Antibody Fv designs against an ANR family transcriptional regulator from Cedecea neteri

Target sequence, possibly one domain of the protein: MAKIVEHAARNNFGQYAVGAGRAEREGQWLKAALLWRNAHASARDGACREWAEIRIAFCEKAKSRGWRGSHECQGV

Starting Fv: VH: QVQLQQPGAELVKPGASVKLSCKASGYTFTSHFMHWVKQRPGRGLEWIGRIDPKSGNTKYNEKFKSKATLTVDKPSSTAYMQLSSLTSEDSAVYYCAREDSDVPYSMAYWGQGTTVTVSS VL: QAVVTQESALTTSPGETVTLTCRSSTGDVAYLSEQNWVQEKPDHLFTGLIGGNNNRVPGVPARFSGSLIGNKAALTITGAQTEDEAIYFCALLIGLVWVFGGGTKLTVL

Folding the sequences together gives this model.
Amino acid sequence: MAKIVEHAARNNFGQYAVGAGRAEREGQWLKAALLWRNAHASARDGACREWAEIRIAFCEKAKSRGWRGSHECQGV
Amino acid sequence: QVQLQQPGAELVKPGASVKLSCKASGYTFTSHFMHWVKQRPGRGLEWIGRIDPKSGNTKYNEKFKSKATLTVDKPSSTAYMQLSSLTSEDSAVYYCAREDSDVPYSMAYWGQGTTVTVSS
Amino acid sequence: QAVVTQESALTTSPGETVTLTCRSSTGDVAYLSEQNWVQEKPDHLFTGLIGGNNNRVPGVPARFSGSLIGNKAALTITGAQTEDEAIYFCALLIGLVWVFGGGTKLTVL
Repeated sequence: MAKIVEHAARNNFGQYAVGAGRAEREGQWLKAALLWRNAHASARDGACREWAEIRIAFCEKAKSRGWRGSHECQGV
Repeated sequence: QVQLQQPGAELVKPGASVKLSCKASGYTFTSHFMHWVKQRPGRGLEWIGRIDPKSGNTKYNEKFKSKATLTVDKPSSTAYMQLSSLTSEDSAVYYCAREDSDVPYSMAYWGQGTTVTVSS
Repeated sequence: QAVVTQESALTTSPGETVTLTCRSSTGDVAYLSEQNWVQEKPDHLFTGLIGGNNNRVPGVPARFSGSLIGNKAALTITGAQTEDEAIYFCALLIGLVWVFGGGTKLTVL
């Protein structure tokens, strides 16, 4: 797990976002939030930044109550 | 050469508003996010917020959401921060800082800061 | 609510390796995935060193590196130089707000 996280940290926004989306679909909210934070750290445009921020907030809230929303990153 | 030009000082009265400028040169203004940071002696740095000069989209530290308004003027390559309802707590040095294009969220290049003094 | 904590001061010597640390008051490791390190030299001269996924800003000397050590963000200066004497701030993304630490005053003797 630590090795996988370190490898993912070298990837760009898209790869982190795909992994984060997979974790969300599996209900792994803490893992999803971490992967969205890695995506956020790689985001070069405002749409991707905003999307990652929304997903971080969603995953943290979903951990506590299961609320759901959908918002996609533009231009990528 | 990236440069961010800020006025050195602003003297303002309590209750008034001030609009601080940050004139950018040496790069494509709309291609890089601009951050604003407050520094008070002995209190370190506080992140106020950032603006995407391409879209005008902003994010604020909740602490400053009712105090600060970030805008840009694309034709003049100038970022602005308006501070409203000034009090002595607003006396500080205010910096604009631009991100590096290859390192997101890095506050890589800073202006020299504007010292705001709120006094009667 | 969360506070970012840094050493208040550190002393090193030219050629030595020094590590500055940065942590949140909650100890939440997730906040360490996004770090900012900024250097303040005399006369309010600020320069960004580290951002993104612990990436060095282009033009920053290679002796500066960012990492995670346990539950802390770390800025390591490998082979410190006298011009590295400065105040170093870290910032962590907490509640989608960049929260700065109090800064570490590095003295190089």

The site is mostly helical, spanning target Leu30 to Ala57, with Ala43 and Arg44 in a loop. HC and LC mark the antibody's heavy and light chains, each numbered sequentially; residues without either label belong to the target. All structures and outcomes here come from computational prediction, and real binding may differ.

At the start, CDR-H3 forms salt bridges from HC Glu99 to Arg49 and from HC Asp102 to Arg44, while HC Tyr105 lies against His40, Ala41 and Arg49. HC Phe33 also touches Arg49, and HC Lys59 pairs with Glu53. LC Glu34 hydrogen-bonds to His40, the backbone of LC Leu93 bonds to Arg37, and LC Leu96 rests against Glu53 and Ile56. Each design is built on and compared with the working design, the best so far.

HC D102A/LC E34Q is predicted to weaken binding. HC Asp102 loses the charge that pairs with Arg44, and LC Glu34, which bonds to His40 and the Ala41 backbone, becomes a neutral amide. The model cannot place this Fv reliably, so the new contacts are unknown, and either substitution could be responsible.

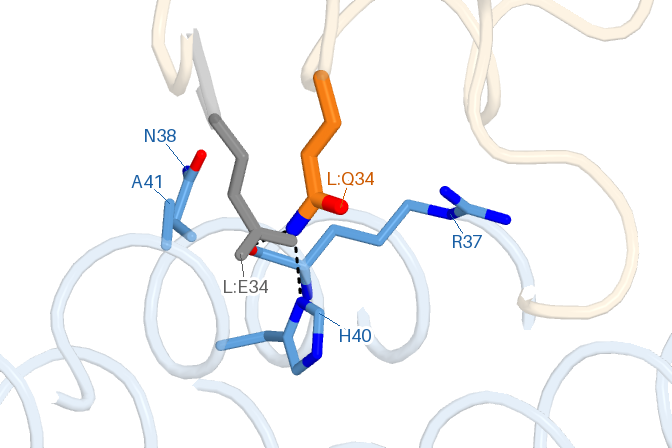
LC E34Q near target Arg37, Asn38, His40 and Ala41, with the old side chain gray, the new one orange and target residues blue. Here and below, any dashes link polar atoms that lie close in one sampled model; the text follows the consensus of the predictions, so the two can differ.

The design with HC E99W/S101Y is less likely to bind, by the model. Two aromatics replace the glutamate paired with Arg49 and the serine whose backbone bonds to Arg44. No dependable binding geometry emerges. Lost charge and added bulk in CDR-H3 are both plausible causes.

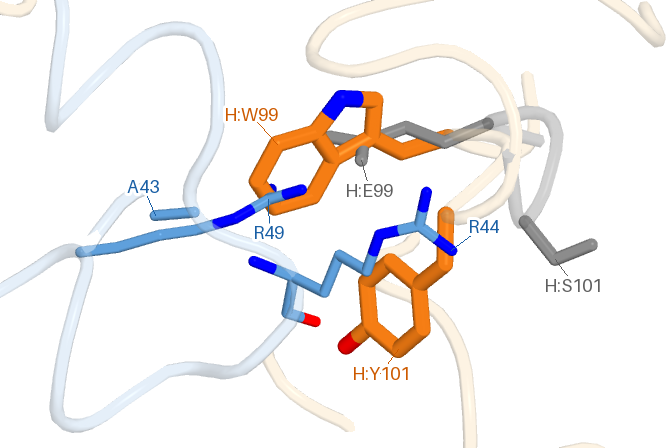
HC E99W/S101Y laid onto the earlier pose, with target Ala43, Arg44 and Arg49.

LC E34M alone is predicted to be harmful, and the placement of the Fv is again uncertain. Methionine has about the reach of glutamate but cannot reproduce its hydrogen bonds at His40 and Ala41. This suggests that the position needs polar chemistry as well as length.

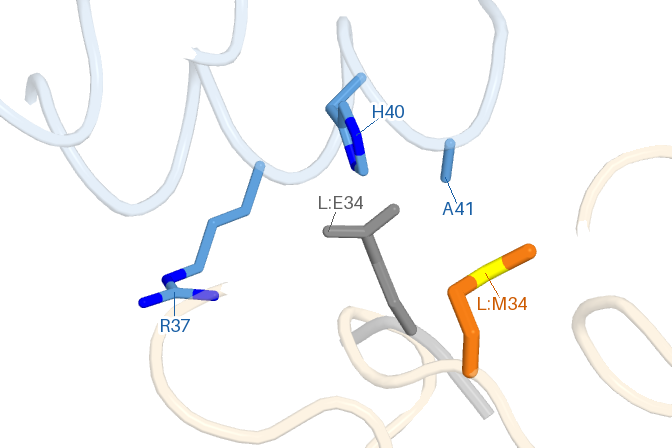
LC E34M beside target Arg37, His40 and Ala41.

LC L93F is predicted to strengthen binding and becomes the working design. The backbone bond from this CDR-L3 position to Arg37 persists, and the ring adds contact with His40 and Glu53, probably covering surface that leucine leaves open. LC Glu34 gains a salt bridge to Arg37 while easing away from Ala41, and LC Leu96 loses touch with Ile56.

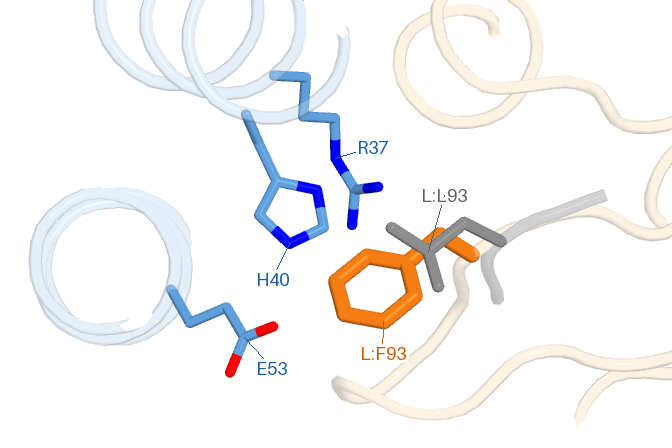
LC L93F with target Arg37, His40 and Glu53.

With HC P104D/LC Y31R, the model makes binding less likely. HC Pro104 lies along Ala41, Ser42 and Ala43, whereas aspartate reaches only the first two. LC Arg31 touches Leu30, giving up the tyrosine's contact with Arg37. HC Tyr105 also loses its bond to the His40 backbone, and HC Arg50 comes close to the like-charged Arg49. Both new charges meet uncharged surface, which may contribute.

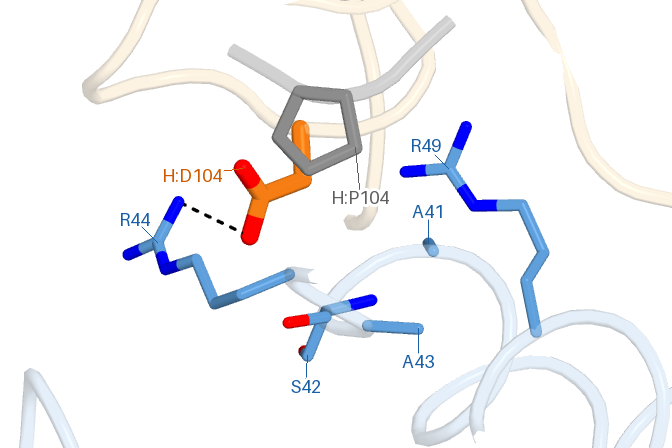
HC P104D with target Ala41, Ser42, Ala43, Arg44 and Arg49.

HC D102Y/LC F93W is predicted to be very harmful, leaving no trustworthy model of the complex. Tyrosine cannot keep the salt bridge to Arg44, and tryptophan may be too large for the space phenylalanine occupies by His40 and Glu53. The two effects cannot be separated.

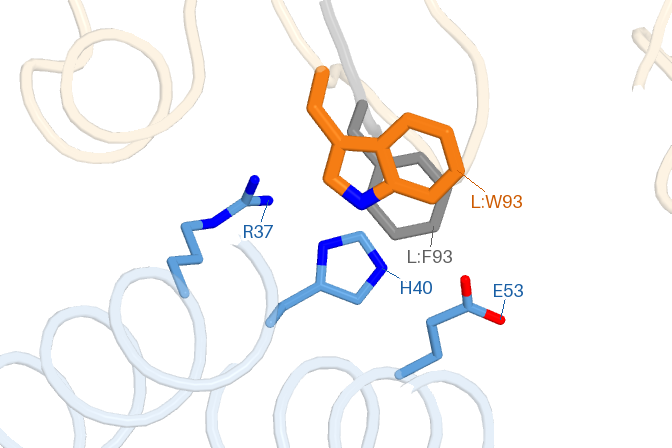
LC F93W near target Arg37, His40 and Glu53.

For LC D28F/N53A, the prediction is much weaker binding. LC position 28 makes no lasting target contact as either residue. LC Asn53, in CDR-L2, touches Ala41 and hydrogen-bonds to Ser42, and alanine does neither. That loss is the visible explanation, although an indirect effect of LC Phe28 on CDR-L1 remains possible.

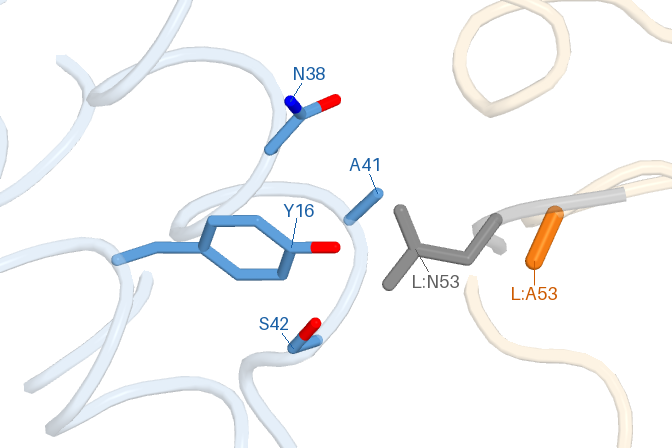
LC N53A with target Tyr16, Asn38, Ala41 and Ser42.

HC F33W/Y105N is predicted to strengthen binding greatly, and both substitutions enter the working design. HC Phe33 touches Asp45 and Arg49, while the broader tryptophan spreads across Gly46, Arg49, Glu50 and Glu53. HC Asn105 gives up the tyrosine's contact with Ala41 but keeps its hydrogen bonds to His40 and Arg49. Nearby, HC Arg50 gains salt bridges to Glu50 and Glu53. Wider coverage and charge pairing plausibly outweigh the loss of the LC Glu34 bridge to Arg37 and the approach of HC Asp52 to the like-charged Glu50, though neither substitution can take sole credit.

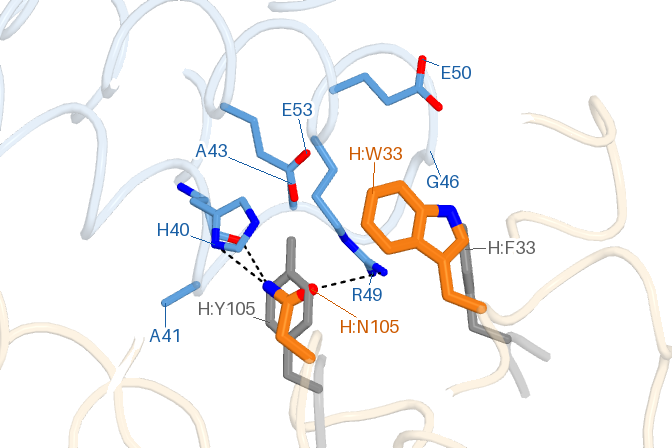
HC F33W/Y105N with target His40, Ala41, Ala43, Gly46, Arg49, Glu50 and Glu53.

The LC E34G/F93L design is far less likely to bind, by the model. Glycine drops the glutamate's contacts with His40 and Ala41, and leucine only grazes Arg37 and His40, where phenylalanine sits firmly. The HC Arg50 bridge to Glu50 also goes. New light-chain contacts with Tyr16, Leu34 and Asn38 apparently cannot make up for the reduced hold around His40.

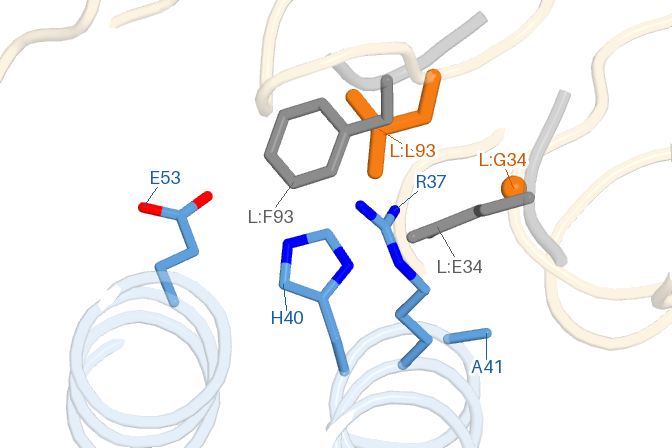
LC E34G/F93L with target Arg37, His40, Ala41 and Glu53.

A large predicted loss of binding follows HC R50H/LC G52M. Histidine, shorter than arginine and mostly neutral, gives up the salt bridges to Glu50 and Glu53 and just brushes Glu53. LC Met52 reaches Asn38 and Ala41, where glycine hardly makes contact, but HC Pro104 loses Ala43. The missing bridges are a likely cause, with crowding by methionine also possible.

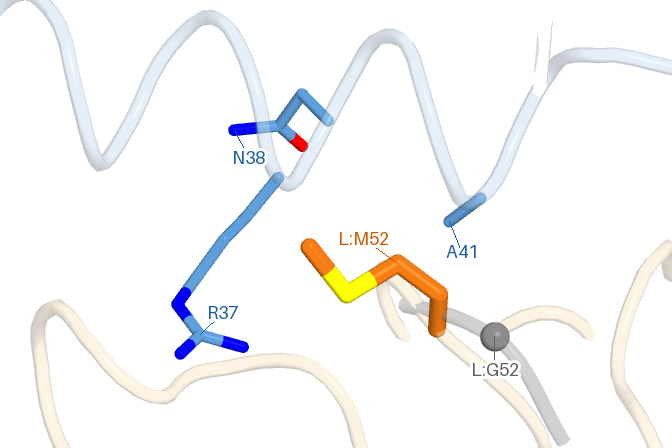
LC G52M beside target Arg37, Asn38 and Ala41.

HC D52L/LC G52S is predicted to be harmless but no help, so the working design stays. Leucine removes the negative charge near Glu50 and only skims Gly46, while serine settles against Ala41. LC Glu34 regains its bridge to Arg37, but HC Trp33 loses Glu50 and Glu53, and HC Arg50 loses Glu50. The gains and losses may cancel.

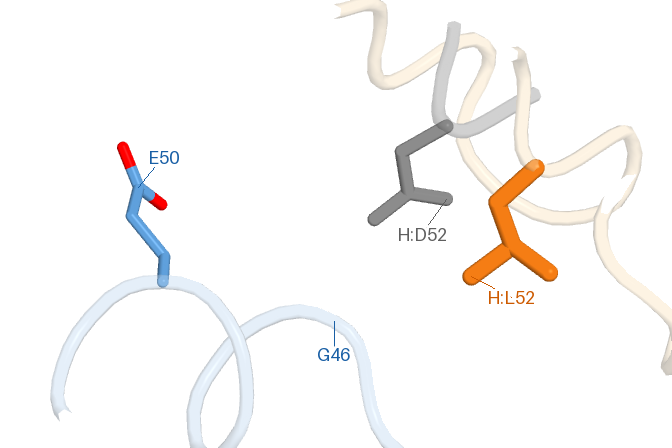
HC D52L with target Gly46 and Glu50.

HC S55E/LC E34D is predicted to weaken binding sharply. The Fv adopts a different pose, in which LC Asp34 bonds to Tyr16 instead of His40. HC Glu55 has no lasting contact, where serine lightly touches Glu50. Aspartate may be too short to hold His40, and a new acid near Glu50 may be repelled.

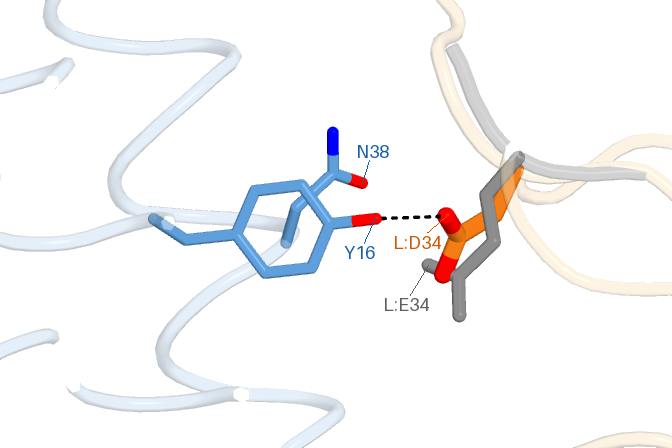
LC E34D with target Tyr16 and Asn38, the old binder laid onto the new pose.

The modelled chance of binding is about unchanged by HC S101Q/N105V, which is not kept. Glutamine, like serine here, has only marginal contact with Arg44. Valine loses the asparagine's hydrogen bonds but fits against His40, Ala41 and Arg49, while LC Glu34 pairs with Arg37 and LC Asn53 bonds to Asn38. The hydrogen bonds at HC position 105 thus seem replaceable by other contacts.

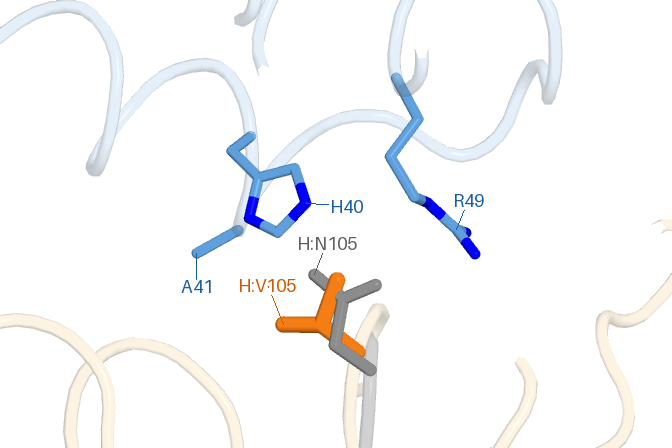
HC N105V with target His40, Ala41 and Arg49.

The model rates HC R50N/S55N as much less likely to bind. The pose changes, leaving HC Asn50 without a stable partner and HC Asn55 grazing Arg44 instead of Glu50. As with histidine at HC position 50, the bridges to Glu50 and Glu53 vanish, which points to a need for arginine's reach and charge, although both designs carry another substitution.

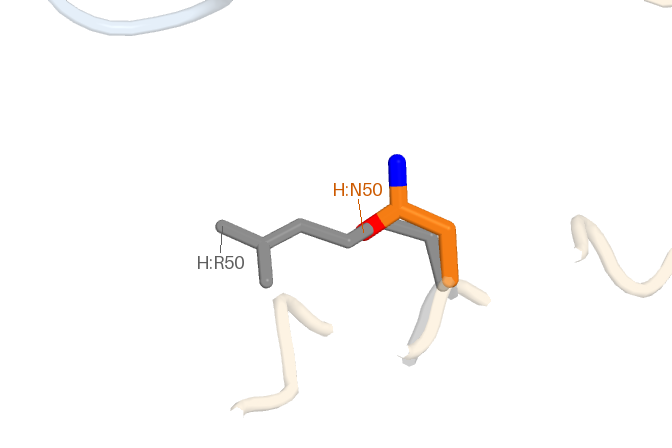
HC R50N, the old binder laid onto the new pose, with no target residue close enough to draw.

LC Y31L/Q35R is predicted to be helpful, and the pair is carried into the working design. LC Leu31 trades the tyrosine's contact with Arg37 for Leu30 and Leu34, a hydrophobic match that the arginine tried earlier does not offer. The LC Leu32 backbone now bonds to Arg37 and LC Ser33 to Asn38, though LC Phe93 loses Glu53. LC position 35 has no persistent target contact before or after, so any contribution from it is probably indirect.

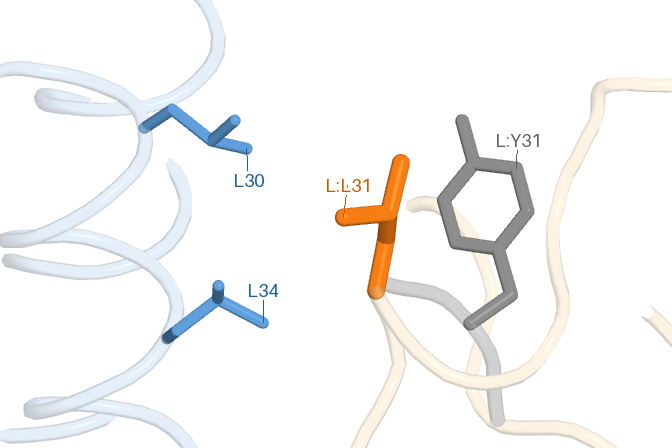
LC Y31L with target Leu30 and Leu34, the old binder laid onto the new pose.

LC S33P leaves predicted binding essentially level and is not adopted. Serine touches Arg37 and bonds to Asn38; proline rests against Leu34, Arg37 and Asn38 without that bond. LC Leu31 loses Leu34 and LC Leu32 loses its bond to Arg37, which may offset the ring's added contact.

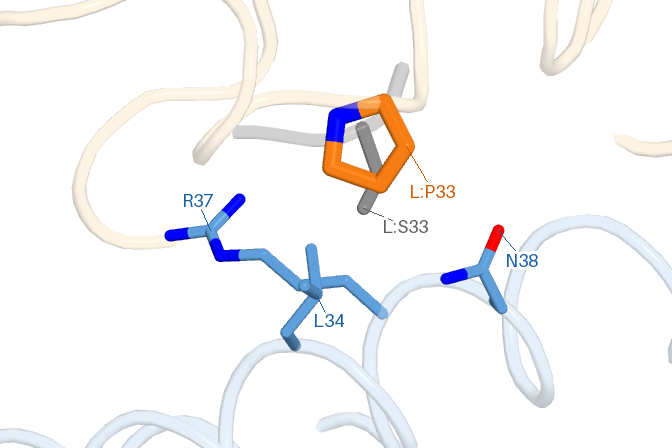
LC S33P with target Leu34, Arg37 and Asn38.

The best design overall carries HC F33W/Y105N and LC Y31L/Q35R/L93F. It has a confidently modelled interface and is predicted to be far more likely to bind than the starting Fv.

Final Fv: VH: QVQLQQPGAELVKPGASVKLSCKASGYTFTSHWMHWVKQRPGRGLEWIGRIDPKSGNTKYNEKFKSKATLTVDKPSSTAYMQLSSLTSEDSAVYYCAREDSDVPNSMAYWGQGTTVTVSS VL: QAVVTQESALTTSPGETVTLTCRSSTGDVALLSERNWVQEKPDHLFTGLIGGNNNRVPGVPARFSGSLIGNKAALTITGAQTEDEAIYFCALFIGLVWVFGGGTKLTVL

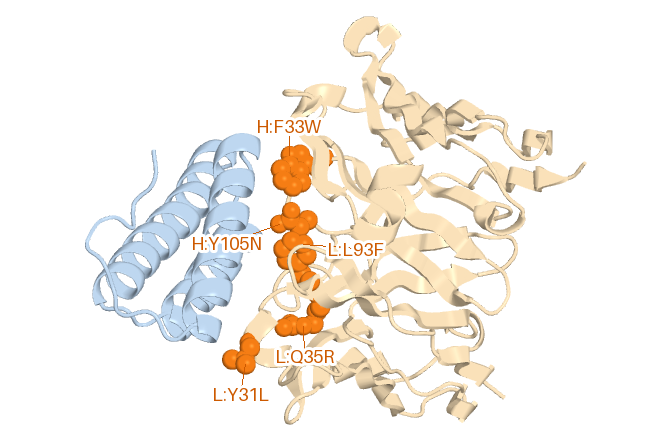
The final complex, target pale blue and binder pale orange, with side chains that differ from the start as orange spheres.

The predictions favor a binder that answers this target's charges: HC Arg50 facing Glu50 and Glu53, HC Glu99 facing Arg49, and HC Asp102 facing Arg44. Around His40 they favor glutamate at LC position 34 and phenylalanine at LC position 93, the two positions where a single substitution shows a clear effect. They also support a broad aromatic at HC position 33, a hydrophobic residue at LC position 31 against Leu30 and Leu34, and a hydrogen-bonding LC Asn53 near Ser42, though this evidence comes from paired substitutions. HC position 105 appears to accept compact polar or nonpolar residues, and LC position 33 accepts serine or proline.

The predictions argue against removing those paired charges or replacing LC Glu34, even with glutamine or aspartate. With less certainty, they disfavor tryptophan at LC position 93, combined aromatics at HC positions 99 and 101, and charged residues at HC position 104 or LC position 31.